The target is an exonuclease domain-containing protein from Candidatus Hodgkinia cicadicola.

Target sequence: MIKLNKLLNTTTCVCEVVIDTETTGLDPKHDRIIELAAIEMINGKRTSRVFHSYFNPFPIKVSTSAMAINGLTNEFLSTKPKFKDRVNQFLDLIKNRSLVAHNAVFDAAMINNELTRIGLTNIPNNQWIDTLKLARNLFPGKRNSLSILCKRYKIKSNGQSHSAITDCENLLTLYNLMYFDKTNSILKLSND

Starting minibinder: MEEELEKILEEIKKATPEEMGEVVKKIRKLVEKAKSEEEAKEILRRAAEVMVKEGWGLRALFNP

Backbone model:
């Protein structure tokens, strides 16, 4: 006998932060964060609590391939704060929150390496929720990048793709829709 | 029961993110009053539909 009570959330707050980064390149060991966006959501809806900053990655430079994707030039970034200058606002936002990212292994590694460089404690791995893993369970064998999933779910964006803040907004919507698909497949909540 | 459910569904439409936890408590209490598993599932299905339409995350209601 399957009891419905085991499927129900017993907490009064699902407290989460959606996170996205843009970086100088794809190697967390050597590359740096150049844009970090984080949006708080309570019970799946965003609140007014948002972190958004660009960072000067000096002495590391944005690769030509990264610049082609994210549009962030070394000249633009040269005037921006260092990660250290804004990290406390970011840490305050994510305190006691689950962290949601698409391919969270990447964002976690990038953020933790920045924290280590300034002598701060790393974020525990168990604080992260990876929406890429959820997508792979829903769509095995398919490409599941954020942009592809947004097209699959017909999510319209008012901002530029590969801006960290726009990608956070899209991921918030995407995560809610994918969680509905997961839940519906288990509980038959909608008529097919 | 139906009048109580309709009131809860209207609350889903009006709640702030911080208020939604109390609305979910009302949904759980209504499910506990259900006469059958089928009635409980119908309550959850209707609540989930409105939550999704209003942009809520179903993880507020379900933790499978």
């Amino acid at each position: 006998m399957i009891k419905l009570n085991k499927l129900l959330n017993t907490t009064t707050c699902v407290c989460e932060v959606v996170i996205d980064t843009e970086t100088t390149g794809l190697d967390p060991k050597h590359d740096r964060i150049i844009e970090l966006a984080a949006i708080e959501m309570i019970n799946g809806k965003r609140t007014s609590r948002v972190f958004h900053s660009y960072f000067n990655p000096f002495p590391i430079k944005v690769s030509t391939s990264a610049m082609a994707i994210n549009g962030l030039t070394n000249e633009f970034l040269s005037t921006k704060p260092k990660f250290k200058d804004r990290v406390n606002q970011f840490l305050d936002l994510i305190k006691n929150r689950s962290l949601v990212a698409h391919n969270a292994v990447f964002d976690a590694a990038m953020i933790n390496n920045e924290l280590t460089r300034i002598g701060l404690t790393n974020i525990p791995n168990n604080q992260w929720i990876d929406t890429l893993k959820l997508a792979r369970n829903l769509f095995p064998g398919k490409r599941n990048s954020l942009s592809i999933l947004c097209k699959r779910y017909k999510i319209k964006s008012n901002g530029q793709s590969h801006s960290a803040i726009t990608d956070c907004e899209n991921l918030l919507t995407l995560y809610n829709l994918m969680y509905f698909d997961k839940t519906n497949s288990i509980l038959k909540l909608s008529n097919d | 029961m139906e009048e109580e459910l309709e009131k809860i569904l209207e609350e889903i439409k009006k709640a702030t993110p911080e208020e939604m936890g109390e609305v979910v408590k009302k949904i759980r209490k209504l499910v506990e009053k259900a006469k059958s598993e089928e009635e409980a599932k119908e309550i959850l299905r209707r609540a989930a539909e409105v939550m999704v339409k209003e942009g809520w995350g179903l993880r507020a209601l379900f933790n499978p």

All structures and binding effects described here were computed, and only experiments could confirm them.

## Step 1: Position 60

Ala60 to His changed a residue in the binder's C-terminal loop that rested against the target's Asn43. The result was a poorer predicted binder, and the starting design remained the template. His60 still met Asn43, but among several shifts nearby, the binder's Pro17 lost its backbone hydrogen bond to that residue. The ring may have been too bulky for a spot where the two chains run close together.

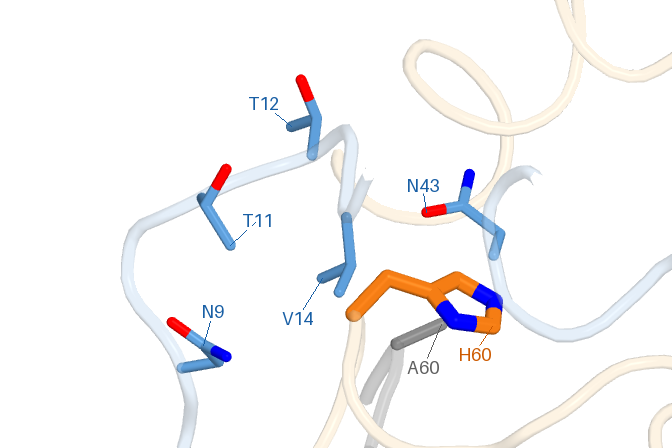
Ala60 to His, with the old side chain in gray, the new one in orange, and target residues including Asn9, Val14 and Asn43 in blue. The close-ups each come from a single predicted structure, whose polar contacts are dashed; the description keeps to bonds found in a majority of the models.

## Step 2: Position 64

Pro64 to Val replaced the binder's last residue, which lay against the target's Tyr179 and Ile186. Predicted binding was stronger, and this design became the template. Val64 kept both contacts, added the target's Leu7, Lys182 and Thr183, and hydrogen-bonded through its backbone to Tyr179 and Lys182. Removing the proline ring probably let the chain end settle into these bonds while a compact nonpolar side chain covered the surface.

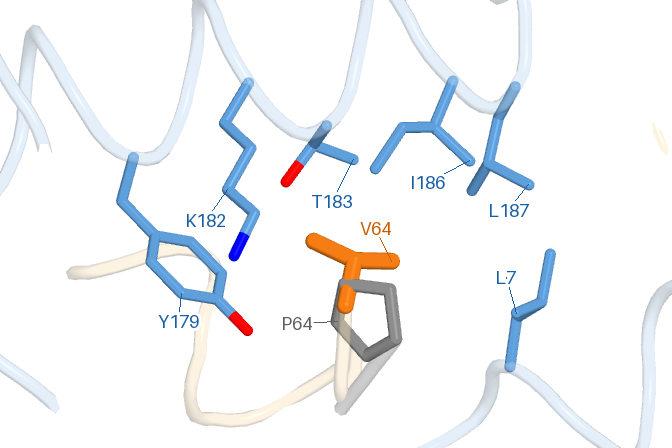
Pro64 to Val, beside the target's Leu7, Tyr179, Lys182, Thr183 and Ile186.

## Step 3: Positions 59 and 60

Arg59 to Lys was paired with Ala60 to Gly in the binder's loop. Arg59 formed a salt bridge with the target's Glu16, hydrogen-bonded to Asn176 and lay against Val14, Tyr175 and Tyr179. Ala60 touched the target's Asn43 and made a backbone hydrogen bond to Asn9.

Predicted binding was much weaker, and the pair was dropped. Lys59 kept the salt bridge but lost Asn176 and Tyr175, while Gly60 made almost no contact. Positive charge alone apparently did not suffice, although the flexibility of glycine could also explain the loss.

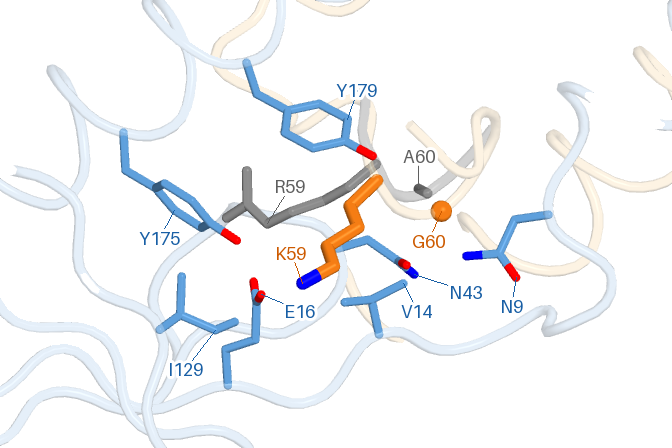
Arg59 to Lys and Ala60 to Gly, with the target's Asn9, Glu16, Asn43, Tyr175 and Tyr179.

## Step 4: Positions 18 and 31

Glu18 to Met and Val31 to Leu both fell in the binder's second helix. Glu18 only grazed the target's Ile42 and Thr47, as Val31 did Met1 and Asn5. Together the changes were predicted to be harmless but no help, so the template stayed. Met18 settled against Ile42 and Leu31 remained peripheral, while the binder's Arg28 and Lys41 lost contact with the target's Leu8 and Leu4, respectively. Extra nonpolar surface at these edges seemed to offer little.

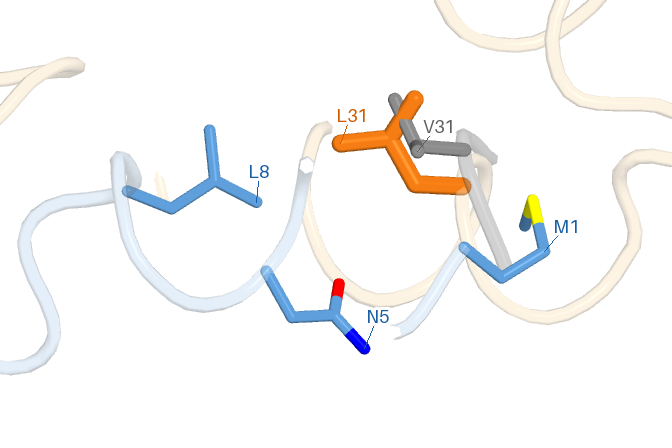
Val31 to Leu, near the target's Met1, Asn5 and Leu8.

## Step 5: Positions 18 and 20

Glu18 to Met was next combined with Met20 to Lys in the same helix. Glu18 lay at the fringe of the interface, whereas Met20 rested on the target's Asn43. This was a far poorer predicted binder and was discarded. The complex could not be modelled with confidence, leaving no new contacts to interpret. Since Met18 had been tolerated in step 4, suspicion fell on the charge of Lys20 in a place that may need a nonpolar side chain, though that change was never made alone.

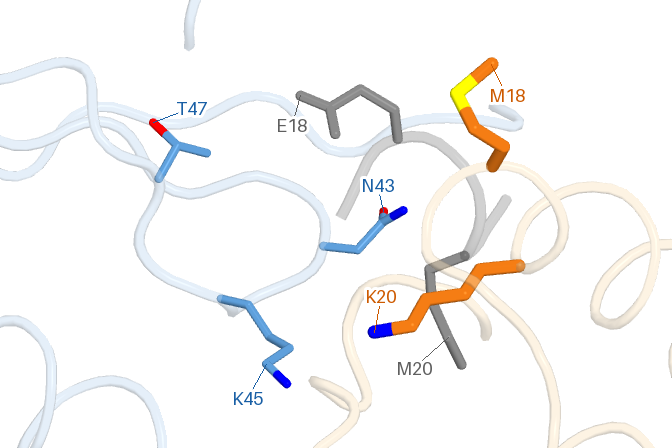
Met20 to Lys and Glu18 to Met, with the target's Asn43, Lys45 and Thr47.

## Step 6: Position 64

Val64 to Phe enlarged the binder's terminal side chain, which touched the target's Leu7, Tyr179, Lys182, Thr183 and Ile186. The change was predicted to be harmful and was not kept. Phe64 reached the same residues but lost the backbone hydrogen bond to Lys182. The ring probably displaced the chain end without finding new partners, suggesting that backbone placement mattered more here than nonpolar bulk.

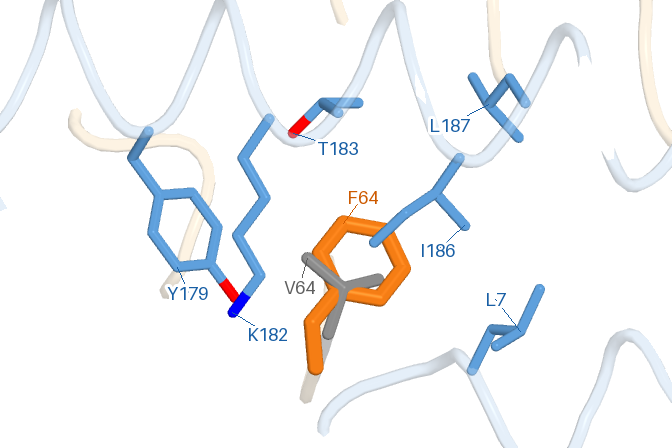
Val64 to Phe, among the target's Leu7, Tyr179, Lys182, Thr183 and Ile186.

## Step 7: Positions 28 and 58

The binder received Arg28 to Tyr in its second helix and Leu58 to Ile in its loop. Arg28 touched the target's Leu8 and Thr10 and hydrogen-bonded to the backbone of Asn9, while Leu58 lay on Phe180 and Thr183. Predicted binding was essentially unchanged, and the template was retained. Tyr28 preserved the hydrogen bond and the Leu8 contact, and Ile58 kept both of leucine's partners. Each replacement appeared able to do its predecessor's job.

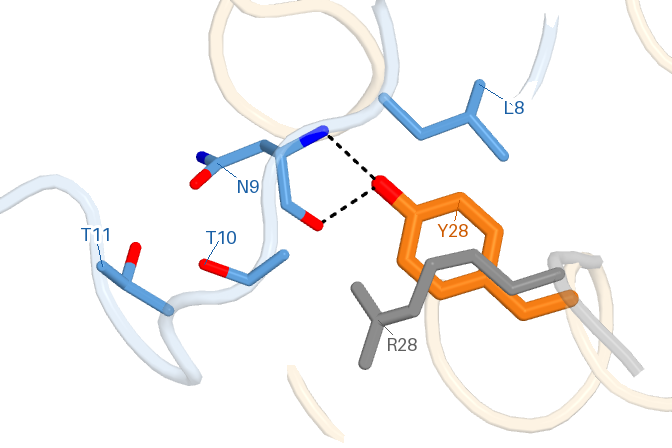
Arg28 to Tyr, alongside the target's Leu8, Asn9, Thr10 and Thr11.

## Step 8: Positions 52 and 56

Val52 to Ile, in the binder's third helix, came with Trp56 to Phe in the loop. Val52 touched the target's Phe180, and Trp56 covered Asn43 and Lys45. The pair gave a better predicted binder, which became the template.

Ile52 stayed on Phe180, Phe56 kept only Lys45, and the binder's Pro17 also came against Lys45. The binder's Ala60 lost its hydrogen bond to the target's Asn9. These contacts did not clearly explain the gain. A smaller ring or a fuller fit against Phe180 may have helped, but neither change could be credited separately.

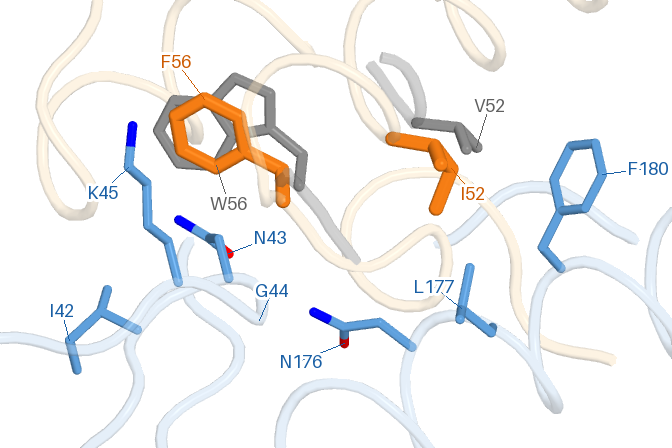
Trp56 to Phe and Val52 to Ile, with the target's Asn43, Lys45, Asn176, Leu177 and Phe180.

## Step 9: Positions 60 and 63

Ala60 to Ser and Asn63 to Ser put two hydroxyl groups in the binder's loop. Ala60 touched the target's Asn43, and Asn63 touched Asn9 while forming a backbone-to-backbone hydrogen bond with Leu7. Predicted binding stayed about level, and neither change was adopted. The serines preserved all these interactions, consistent with position 60 accepting a small side chain and position 63 working mainly through its backbone.

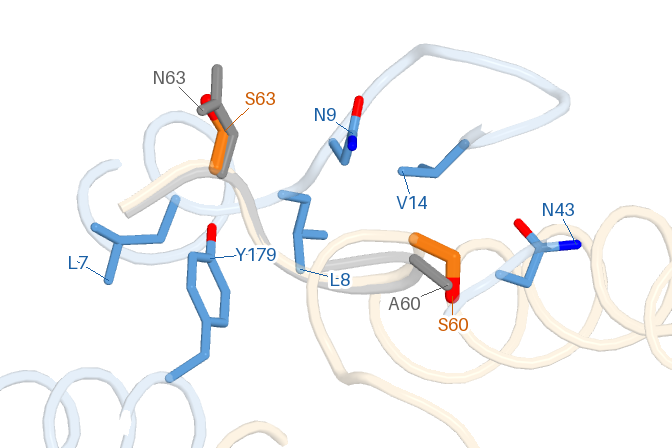
Asn63 to Ser and Ala60 to Ser, near the target's Leu7, Asn9 and Asn43.

## Step 10: Positions 48 and 58

Ala48 to Met in the binder's third helix accompanied Leu58 to Val in the loop. Ala48 only brushed the target's Leu189, while Leu58 contacted Tyr179, Phe180 and Thr183. The combination was predicted to be helpful and was carried forward as the template.

Met48 reached Phe180 and Thr183, and Val58 kept Tyr179 and Phe180 while giving up Thr183. The binder's Ile52 also gained the target's Asn176 and Leu177. Lengthening one side chain while shortening another plausibly improved the nonpolar fit around Phe180, though their separate shares were unknown.

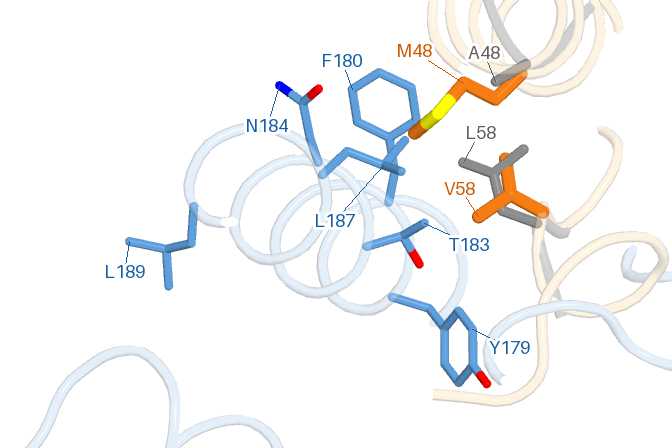
Leu58 to Val and Ala48 to Met, against the target's Tyr179, Phe180 and Thr183.

## Step 11: Positions 59 and 62

Arg59 to Gln and Phe62 to Met altered two well-connected residues in the binder's loop. Arg59 had its salt bridge to the target's Glu16 and hydrogen bond to Asn176, and Phe62 lay among Leu7, Leu8, Thr183 and Leu187. The design was a comparable predicted binder and did not replace the template.

Gln59 hydrogen-bonded to both Glu16 and Asn176 but lost Tyr175. Met62 kept Leu7, Thr183 and a backbone hydrogen bond to Tyr179, while losing Leu8 and Leu187. Set beside the lysine of step 3, this suggested that reaching both polar partners mattered more than charge, although each variant carried a second change.

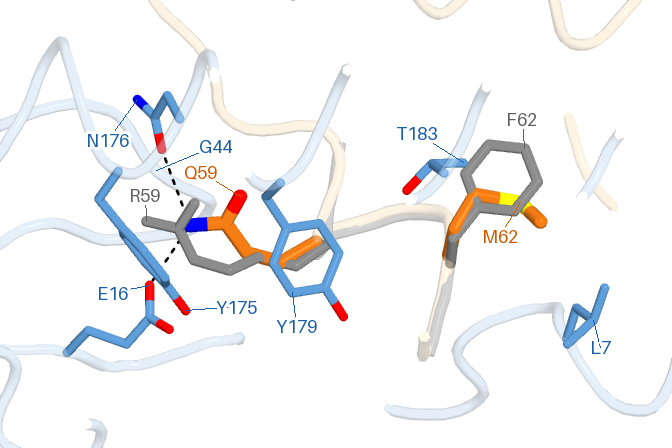
Arg59 to Gln and Phe62 to Met, with the target's Leu7, Glu16, Tyr175, Asn176, Tyr179 and Thr183.

## Step 12: Position 56

Phe56 to Ser removed the binder ring that lay against the target's Lys45. Predicted binding weakened, so Phe56 stayed. Ser56 still touched Lys45, but the surrounding backbone hydrogen bonds rearranged. The binder's Glu54 and Arg59 lost theirs to the target's Lys45 and Asn9, respectively, Ala60 gained one to Asn9, and Gly57 switched from Asn43 to Gly44. An aromatic ring may have helped hold the loop in position as well as covering the lysine's nonpolar stem.

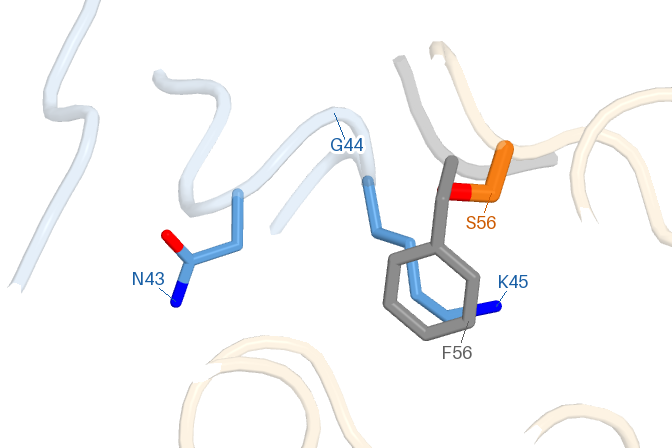
Phe56 to Ser, next to the target's Asn43, Gly44 and Lys45.

## Step 13: Positions 48 and 63

Met48 to Ala in the binder's third helix was combined with Asn63 to Pro in the loop. Met48 contacted the target's Phe180 and Thr183, while Asn63 touched Asn9 and shared a backbone hydrogen bond with Leu7. The pair was predicted to be harmful and was set aside.

Ala48 retained only Phe180, Pro63 lost both interactions, and the binder's neighboring Phe62 slipped off Leu7. Proline has no backbone NH to donate and restricts the chain, which could explain that disruption. The shorter side chain at 48 may also have contributed.

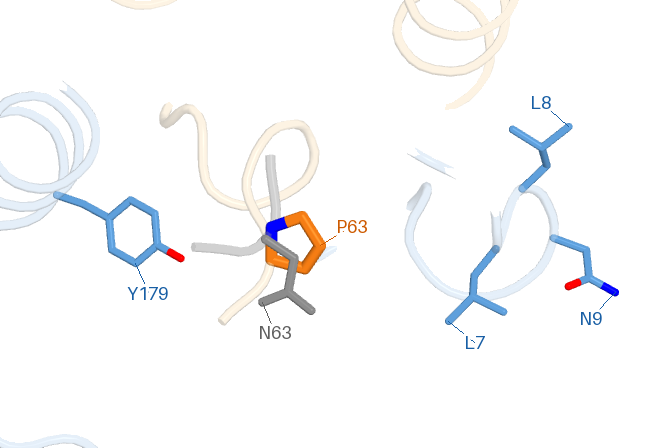
Asn63 to Pro, with the target's Leu7, Leu8, Asn9 and Tyr179.

## Step 14: Positions 21 and 44

Gly21 to Asn changed the binder's second helix, and Leu44 to Phe its third. Gly21 scarcely reached the target's Thr12 and Asn43, and Leu44 lay against Leu4 and Leu8. Predicted binding hardly moved, and the template stood. Asn21 added a hydrogen bond to Asn43, and Phe44 met the same two leucines. The new bond may have done little more than replace one to water.

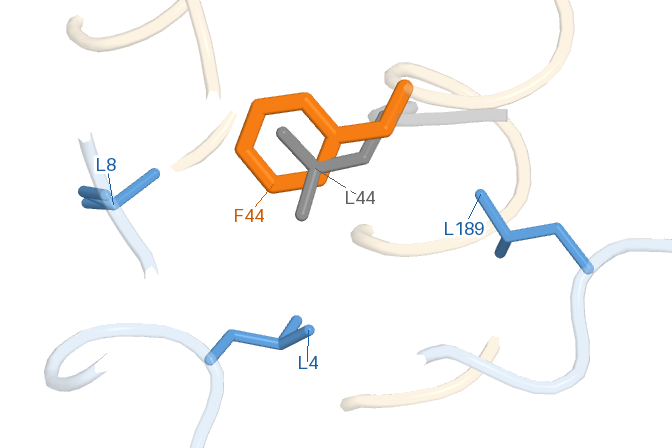
Leu44 to Phe, near the target's Leu4, Leu8 and Leu189.

## Step 15: Position 25

Lys25 to Arg exchanged basic residues in the binder's second helix, where lysine made only glancing contact with the target's Thr12. The change was predicted to be neutral and was not kept. Arg25 remained equally peripheral, apparently finding no partner for its additional hydrogen-bond donors.

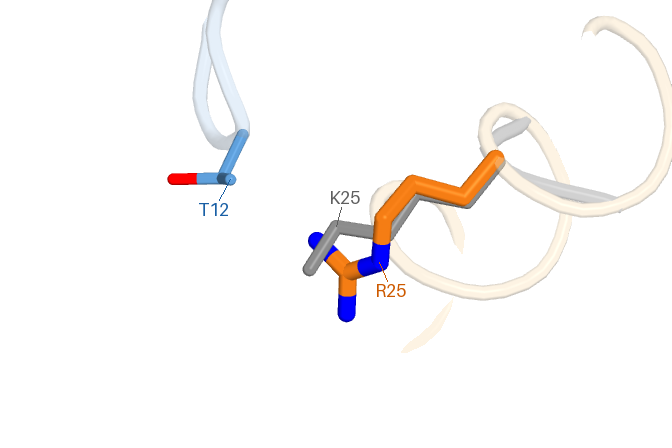
Lys25 to Arg, near the target's Thr12.

## Step 16: Position 49

Glu49 to Gln removed a charge from the binder's third helix, at a residue touching the target's Phe180. Predicted binding was about as strong as before, leaving the template in place. Gln49 only skimmed Phe180, so neither the charge nor that contact seemed important.

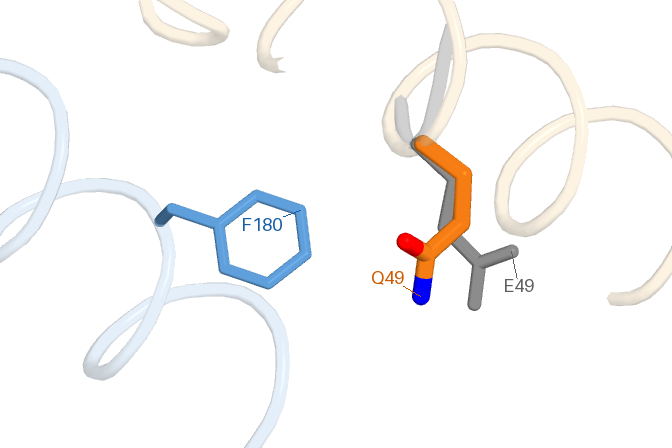
Glu49 to Gln, beside the target's Phe180.

## Step 17: Positions 37 and 49

Glu37 to Asp and Glu49 to Val shortened two side chains in the binder's third helix, which had touched the target's Leu4 and Phe180, respectively. The pair was predicted to be harmless, with no gain to carry forward. Both new residues largely withdrew from the target, suggesting that these edge contacts contributed little.

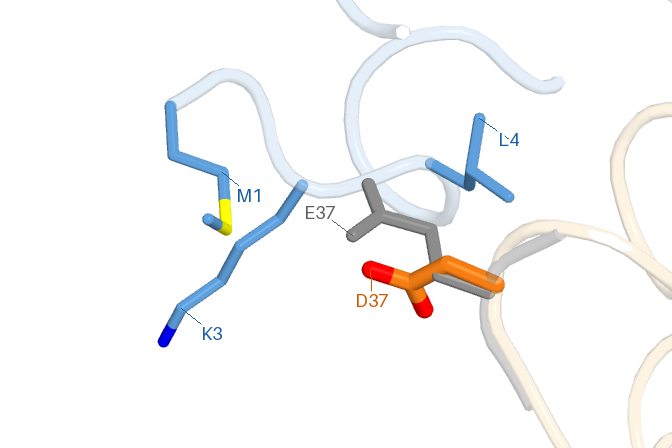
Glu37 to Asp, near the target's Met1, Lys3 and Leu4.

## The final design and what the target favors

The best design was the template from step 10, carrying Ala48 to Met, Val52 to Ile, Trp56 to Phe, Leu58 to Val and Pro64 to Val. It was a far better predicted binder than the starting design, and its interface was modelled with confidence.

Final sequence: MEEELEKILEEIKKATPEEMGEVVKKIRKLVEKAKSEEEAKEILRRAMEVMIKEGFGVRALFNV

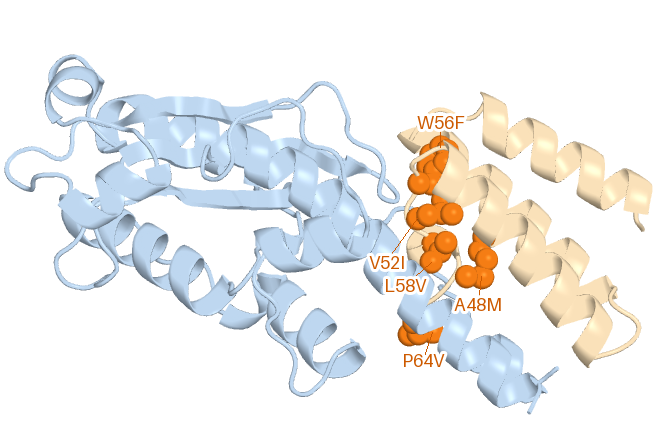
The whole final complex, with the target in pale blue, the binder in pale orange and the side chains that differ from the start as orange spheres.

The predictions favored a binder whose C-terminal loop made backbone hydrogen bonds to the target's Leu7, Asn9, Asn43, Tyr179 and Lys182. Within that loop, they favored an aromatic residue at 56, a small one such as Ala or Ser at 60, and a compact valine at 64. Position 59 appeared to need a side chain reaching both Glu16 and Asn176 on the target, as Arg and Gln did.

Around the target's Phe180, the preferred arrangement was a nonpolar cluster of the binder's Met48, Ile52 and Val58. Sizeable nonpolar residues at binder positions 44 and 62 covered the target's N-terminal leucines. Changes at binder positions 21, 25, 31, 37 and 49 offered no predicted gain.

The predictions argued against His at 60, Ser at 56, and Phe or Pro at 64. Lys at 20, Lys at 59 with Gly at 60, and Pro at 63 with Ala at 48 were also disfavored, although each appeared only within a double change.